# Substitutions in a minibinder against a DUF4402 domain-containing protein

The target is a DUF4402 domain-containing protein from Burkholderiaceae.

Target sequence: MTLAFSNGVITDRLQALTRAIDAGSGPGKLLIYSGARPARGAAPGGGNTLLATQLFADPSAGSVSGSTLTLQIGSSILASKTGNAAWARITDSDGNFVADLDVVASGGSGELQLAAGGSPTTQLYEGGVFSISLATLVDS

Starting binder sequence: QPKNSRRTVVIVSELRDGAKDPEKASRIFREAEREARRLLEALGELNKPHGKPVEVEVEGRRFRAWFDKDGDPIIDRLPN

Computed backbone of the complex, before any changes:
Amino acid sequence: MTLAFSNGVITDRLQALTRAIDAGSGPGKLLIYSGARPARGAAPGGGNTLLATQLFADPSAGSVSGSTLTLQIGSSILASKTGNAAWARITDSDGNFVADLDVVASGGSGELQLAAGGSPTTQLYEGGVFSISLATLVDS
Amino acid sequence: QPKNSRRTVVIVSELRDGAKDPEKASRIFREAEREARRLLEALGELNKPHGKPVEVEVEGRRFRAWFDKDGDPIIDRLPN
Repeated sequence: MTLAFSNGVITDRLQALTRAIDAGSGPGKLLIYSGARPARGAAPGGGNTLLATQLFADPSAGSVSGSTLTLQIGSSILASKTGNAAWARITDSDGNFVADLDVVASGGSGELQLAAGGSPTTQLYEGGVFSISLATLVDS
Repeated sequence: QPKNSRRTVVIVSELRDGAKDPEKASRIFREAEREARRLLEALGELNKPHGKPVEVEVEGRRFRAWFDKDGDPIIDRLPN
């Protein structure tokens, strides 16, 4: 038996993320970087290249079912640089730090998993499509 | 082991237009970006937190583009 929270507490915890994403005047952002992930919330360094900027929908909160919040993602975008994605940052529309994620080829250990046509990869290409088919947050 | 096991699971599928001619796809993208930047600057809409996008066409490929307040491009390819 583990600590168990009410559904209301679980929902409030999940929605803390989406409130932060939605805090600015427009849609929040998911910023995809190459290079070594910096310390939590620290500015990207010279070895980091911004490869793609994916917008959330505004509002970013979708349905909550049990311990799972669906994140609402905006239209797909094109990657602006070629490189191997390594980490991502979630910000509000003003660029205020919300969260950092590891980016891995599908099947690896990380929060953001990438594949191209079902083949695991972290490689993005300038002008190539970057799209998200599923985005959820689990908090139980 | 973190006490909070929150995860975002993302599956990405990339369209491979550039697989046949990636240099051409990259060049067309850069030209679209350049044209969009020029148009948005002329309209006073460049680098806004929630900008009004423009449509541009390069070599038969249509794009919708804008740049956020940090100057980062947000560019979509539109269906033909």

All structures and binding effects here are computed rather than measured, so they may be mistaken.

1. Problem: What does F29H, in the binder's first helix, do to the starting design? Solution: It is expected to reduce affinity. Like phenylalanine, histidine lies against target L78, S80, E126 and G127, and it adds a hydrogen bond to E126. That bond apparently cannot make up for a smaller, more polar ring.

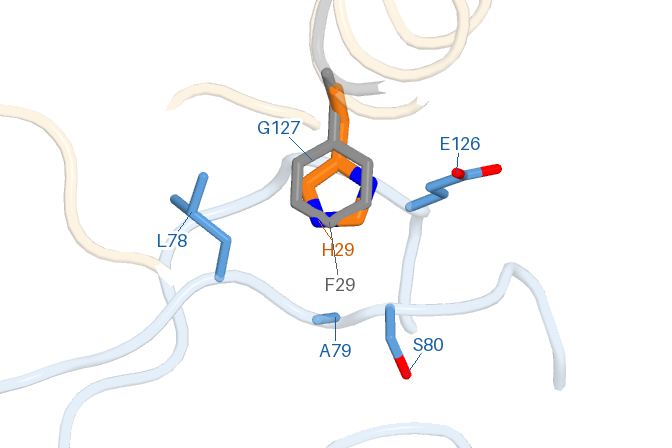
F29H with the old side chain in gray, the new one in orange, and target L78, A79, S80, E126 and G127 in blue. The close-ups each come from a single predicted structure, whose polar contacts are dashed; the discussion ignores those that don't recur across predictions.

2. Problem: How does P73M, in the binder's fourth strand, fare? Solution: The predicted loss is large. Proline only grazes target T53 and S80, yet the mutant cannot be placed reliably on the target. Proline may matter for its compact shape or for the way it restrains the backbone.

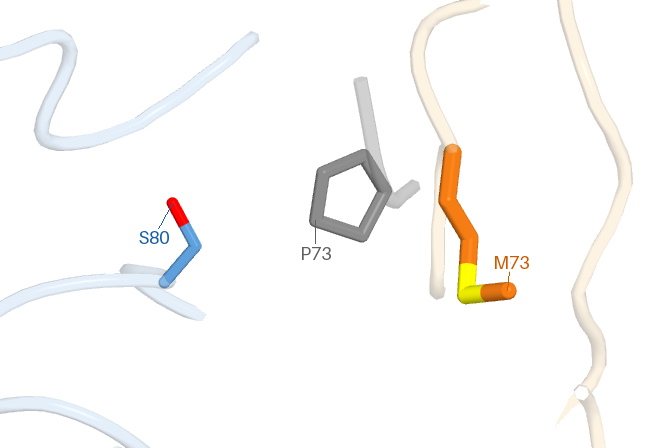
P73M beside target S80.

3. Problem: What follows from S26R in the binder's first helix? Solution: The mutant underperforms in silico. Serine hydrogen-bonds to target E126, whereas arginine rests against it and forms a salt bridge. Binder S13 and R16 also gain interactions, so the contacts do not explain the loss.

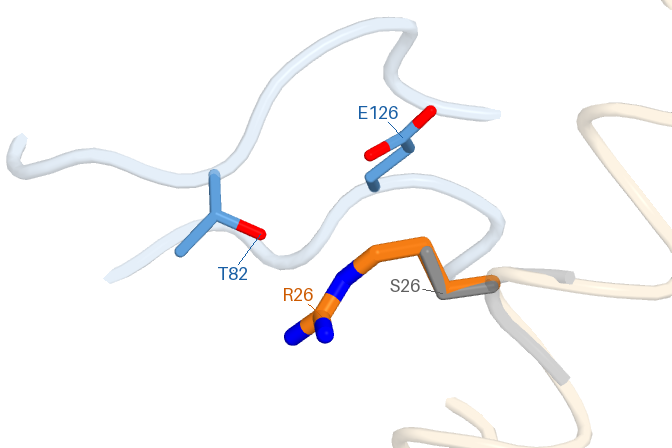
S26R with target T82 and E126.

4. Problem: How does F29L, in the same helix, compare with the starting design? Solution: It is predicted to be strongly deleterious. Phenylalanine covers target L78, S80, E126 and G127, but with leucine no dependable binding arrangement emerges. Since histidine costs less, a flat aromatic ring probably matters here beyond hydrophobicity alone.

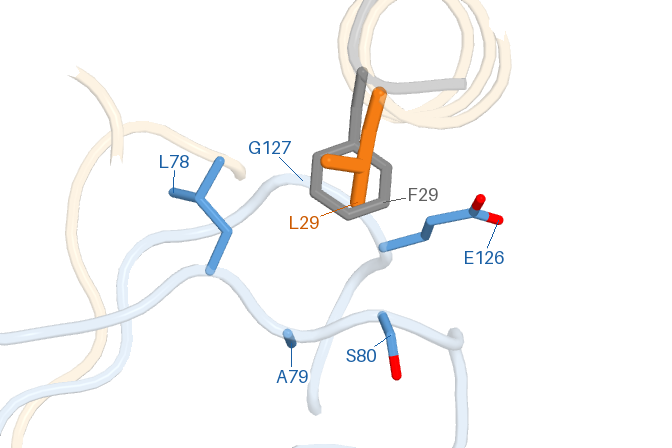
F29L among target L78, A79, S80, E126 and G127.

5. Problem: What is the effect of V9L in the binder's first strand? Solution: It is expected to enhance affinity, and this mutant becomes the running best. Valine makes only marginal contact with target E111, L134, A135 and T136, while leucine settles against target L137. Binder S13 gains contacts with target Q113 and I132, and binder R16 pairs its backbone with target V129. The longer nonpolar side chain may help seat the whole strand.

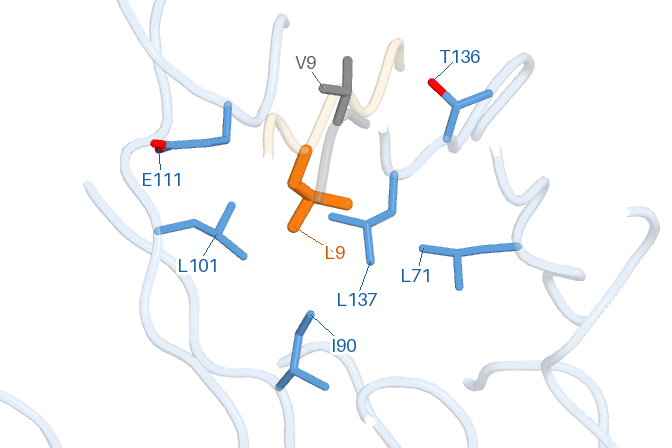
V9L, with the old binder laid onto the new pose, near target L71, I90, L101, E111, T136 and L137.

6. Problem: Does H50Y, in a binder loop, change anything? Solution: It is predicted to be neutral and is not kept. Histidine just brushes target P27, whereas tyrosine lies against both G26 and P27, and binder R6 gains a backbone hydrogen bond to target S140. More contact with this target loop seems to add little.

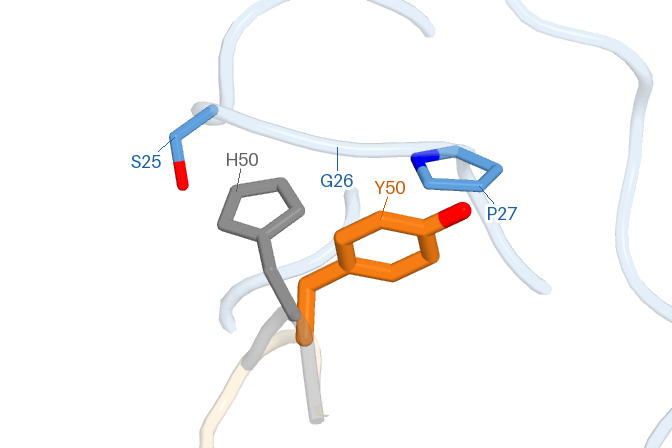
H50Y next to target S25, G26 and P27.

7. Problem: What happens with I74V in the binder's fourth strand? Solution: The result is a predicted loss. Both side chains touch target T53 and L55, but valine is a carbon shorter and presumably covers this patch of sheet less fully.

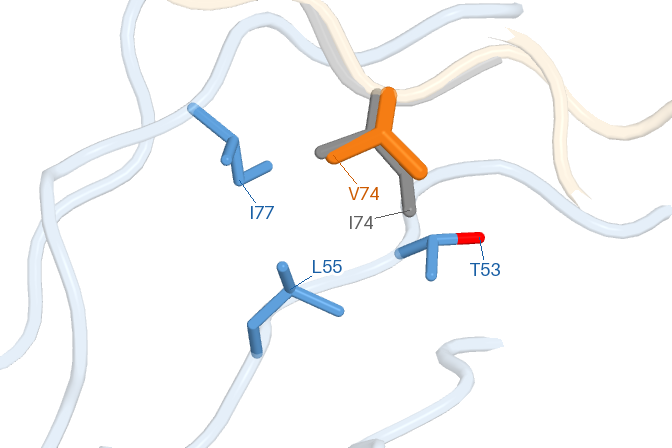
I74V with target T53, L55 and I77.

8. Problem: How does the helix substitution F29H fare in a binder that carries V9L? Solution: It underperforms the running best in silico. Histidine again keeps the ring's neighbors and hydrogen-bonds to target E126, while binder R30 loses its packing against that glutamate. Both backgrounds suggest a preference for the larger, nonpolar ring.

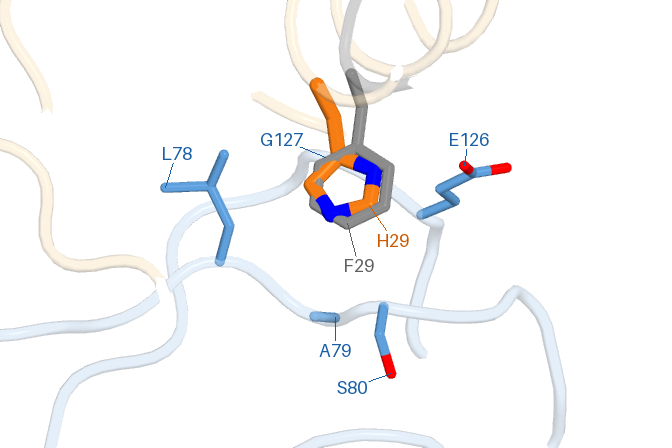
F29H near target L78, A79, S80, E126 and G127.

9. Problem: What does I74T do in the binder's fourth strand? Solution: It is expected to reduce affinity. Threonine keeps contact with target L55 but loses T53, although binder R6 gains a backbone bond to target S140. Valine and threonine both branch as isoleucine does, so its greater nonpolar bulk is probably what counts.

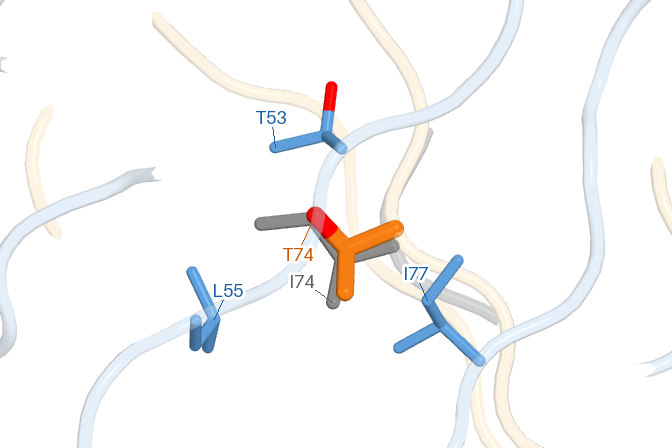
I74T beside target T53, L55 and I77.

10. Problem: R16D reverses a charge in the binder's first strand; what is the result? Solution: Predicted affinity is about the same, and arginine stays. Aspartate gives up a hydrogen bond to target S131, but contacts target G128 and V129 and bonds to the V129 backbone. Nearby contacts are both gained and lost. Either residue pairs its own backbone with V129, which may matter more than the charge.

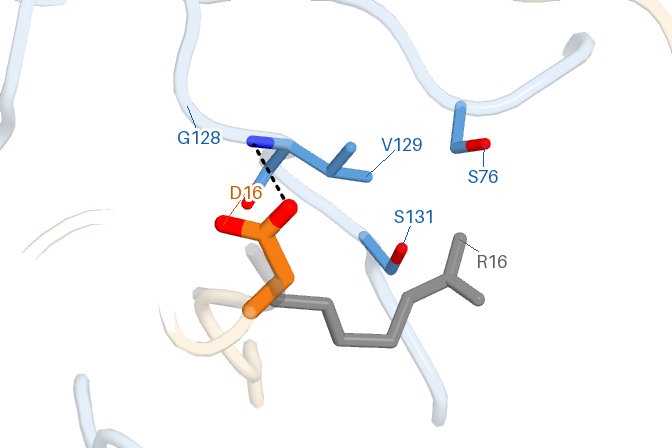
R16D with target S76, G128, V129 and S131.

11. Problem: What comes of R30P in the binder's first helix? Solution: A large loss is predicted. Arginine lies along target E126 and forms a salt bridge with it, while the mutant has no trustworthy docked structure. Proline removes the positive charge and, lacking a backbone amide hydrogen, probably disturbs the helix too.

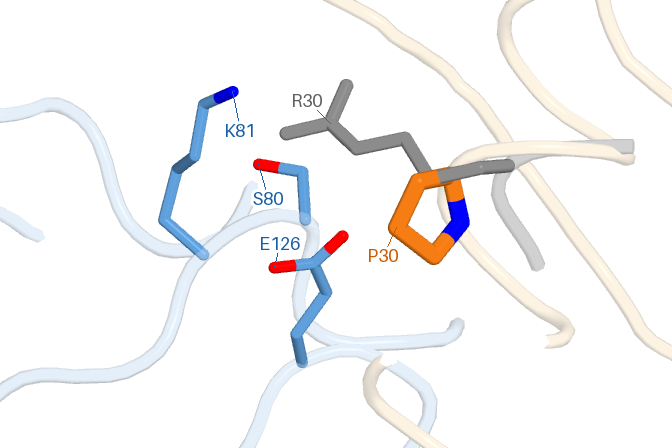
R30P near target S80, K81 and E126.

12. Problem: How does P73L, in the binder's fourth strand, compare with the running best? Solution: It underperforms severely in silico. Proline now sits against target S80, and with leucine the binder's placement becomes uncertain. As with methionine, a larger hydrophobic side chain seems unable to stand in for the compact, rigid ring.

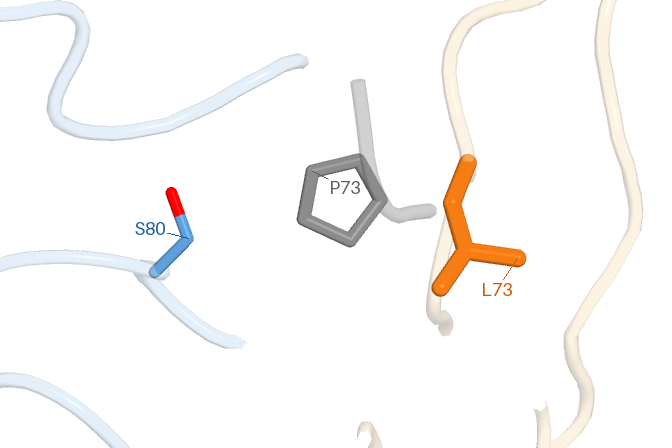
P73L, with the mutant laid onto the earlier design's pose, beside target S80.

13. Problem: What is the effect of K3F, in the loop at the binder's N terminus? Solution: It is predicted to be neutral and is left behind. Lysine has no consistent partner, whereas phenylalanine reaches target L3, and binder R6 gains a backbone bond to target S140. A contact between chain ends may be too mobile to contribute much.

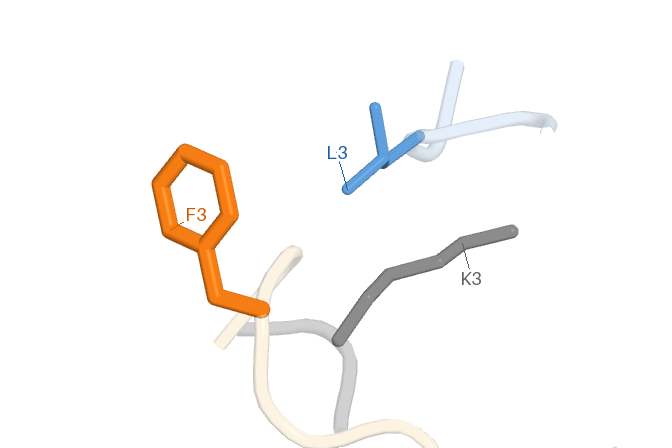
K3F, with the old binder laid onto the new pose, next to target L3.

14. Problem: How does T8W, in the binder's first strand, fare? Solution: It ties with the running best in silico, so threonine remains. Both residues form a backbone hydrogen bond with target V138, and tryptophan also leans against it. This position appears to contribute mainly through its backbone.

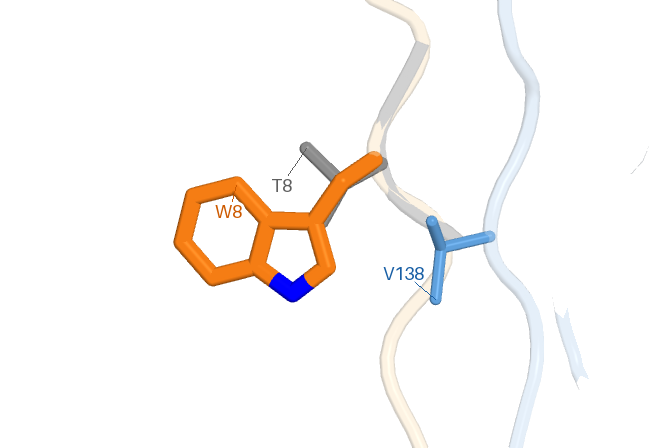
T8W beside target V138.

15. Problem: What does D76E do in the binder's fourth strand? Solution: It brings a large predicted gain and joins V9L in the running best. Aspartate scarcely reaches target S75, S76 and I77, whereas glutamate fits against S75 and I77. Binder R77 gains a backbone bond to target S76, while binder D68 loses its salt bridge to target K29. With the charge unchanged, the extra methylene plausibly improves packing and helps extend the strand pairing.

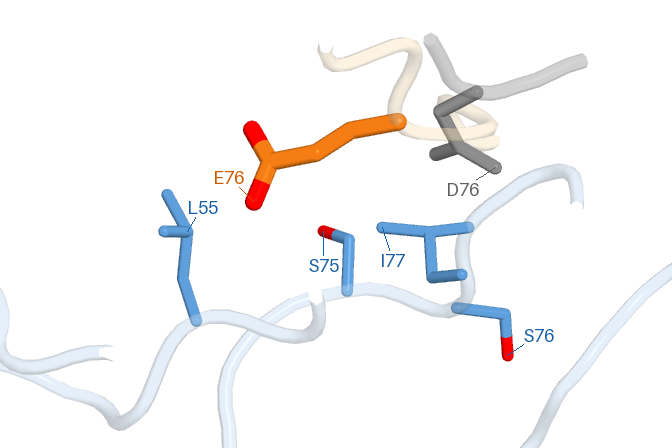
D76E with target L55, S75, S76 and I77.

16. Problem: What follows from A19K in a binder loop? Solution: No appreciable change in affinity is expected, and alanine is retained. Either side chain rests on target Y125, suggesting room for a longer residue. Binder H50 gains a hydrogen bond to target D94, perhaps offsetting backbone bonds lost by binder V12 and S26.

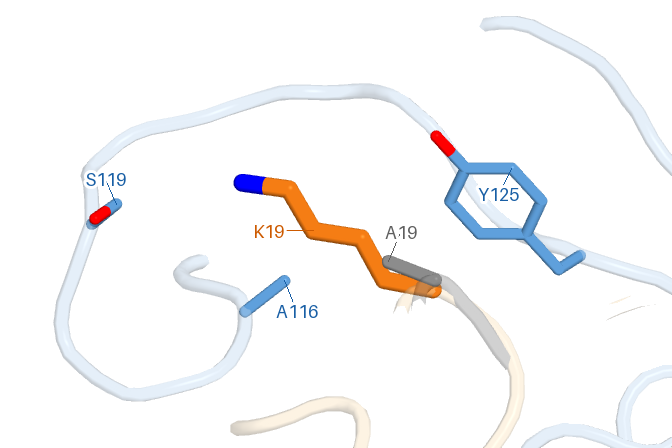
A19K near target A116, S119 and Y125.

17. Problem: What happens with W66Q in the binder's third strand? Solution: It is predicted to be beneficial and is carried into the running best. Tryptophan presses against target L55, which glutamine only skims, so the contacts do not account for the gain. One possibility is that a smaller, polar residue is easier to accommodate here.

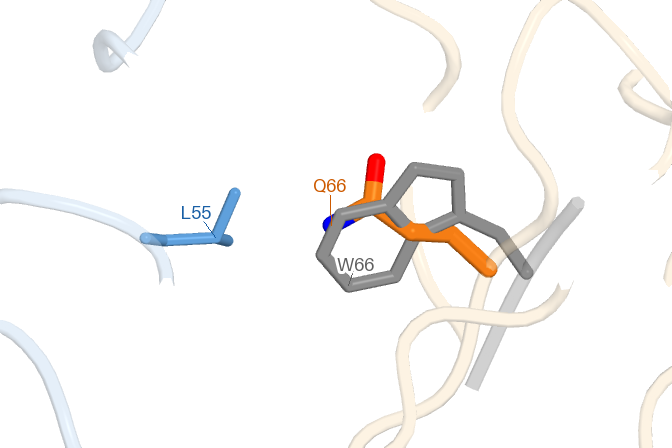
W66Q beside target L55.

18. Problem: What is the effect of I11P in the binder's first strand? Solution: It is expected to reduce affinity sharply. Isoleucine forms backbone bonds with target E111 and Q113 and nestles against L112 and I132, while proline has only a glancing contact with target S133. The binder shifts, and its R7 loses a salt bridge to target D139, though its D68 regains one with target K29. Proline cannot donate a backbone hydrogen bond, so it likely breaks the strand pairing as well as the packing.

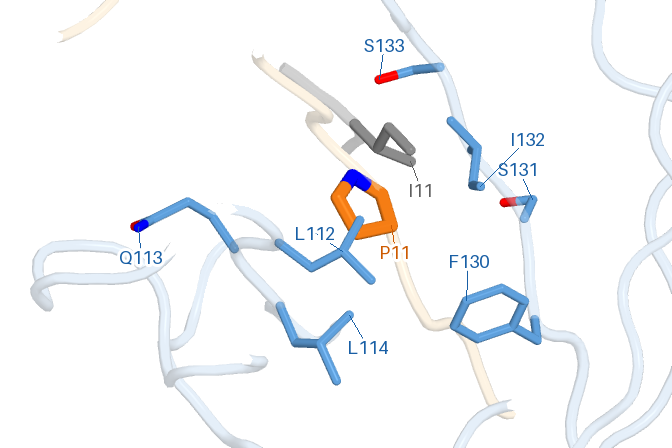
I11P, with the old binder laid onto the new pose, among target L112 to L114 and F130 to S133.

19. Problem: How does V12T, in the same strand, compare with the running best? Solution: It is predicted to be neutral and is not adopted. Threonine loses valine's packing against target L134 but preserves the backbone bonds to S133 and L134, and binder I11 and S13 gain contacts. Its similar branched shape probably keeps the strand intact.

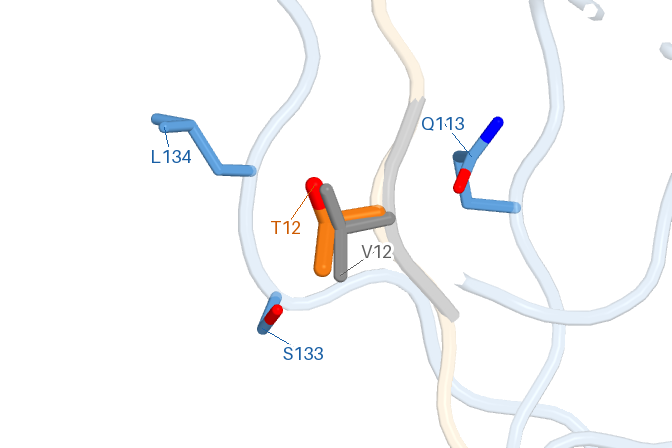
V12T with target Q113, S133 and L134.

The best design overall is V9L+W66Q+D76E, which far outperforms the starting design in silico and has a confidently modelled interface.

Final binder sequence: QPKNSRRTLVIVSELRDGAKDPEKASRIFREAEREARRLLEALGELNKPHGKPVEVEVEGRRFRAQFDKDGDPIIERLPN

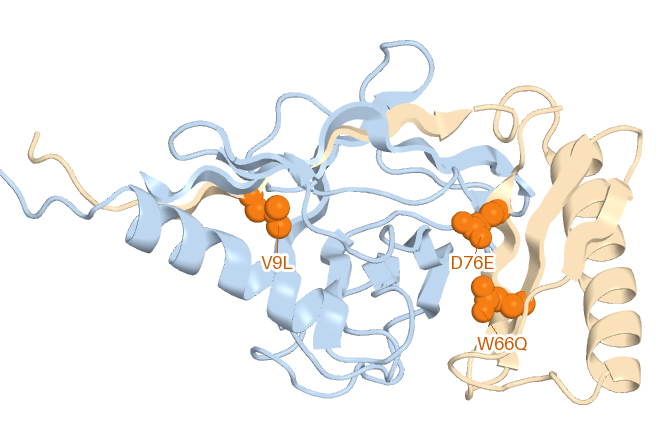
The final complex, with the target in pale blue, the binder in pale orange and the side chains of V9L+W66Q+D76E as orange spheres.

Against this target, the predictions favor a binder that pairs with the target's strands. In the final model, the binder's first strand, from R6 to R16, forms backbone bonds with target E111 to A115 on one side and V129 to S140 on the other. Nonpolar side chains accompany that pairing: binder I11 meets target L112 and I132, and binder L15 meets target L114, L124 and F130. Leucine is preferred to valine at binder position 9, while positions 8, 12 and 16 tolerate the substitutions tried, all of which preserve backbone pairing.

The binder's fourth strand pairs with target S76 and L78. Here the predictions favor proline at binder position 73, the full bulk of isoleucine at 74 and, especially, the reach of glutamate at 76, with glutamine preferred to tryptophan at 66 in the third strand. In the binder's helix, they favor phenylalanine at 29 against target L78 and S80, with a small serine at 26 and a charged arginine at 30 engaging target E126.

The predictions argue against putting proline at binder position 11 or 30, exchanging it for a bulkier residue at 73, shrinking the side chain at 29 or 74, and placing arginine at 26. Extra aromatic contacts at binder positions 3, 8 and 50 bring no predicted gain, so a new contact alone is weak evidence of a better design.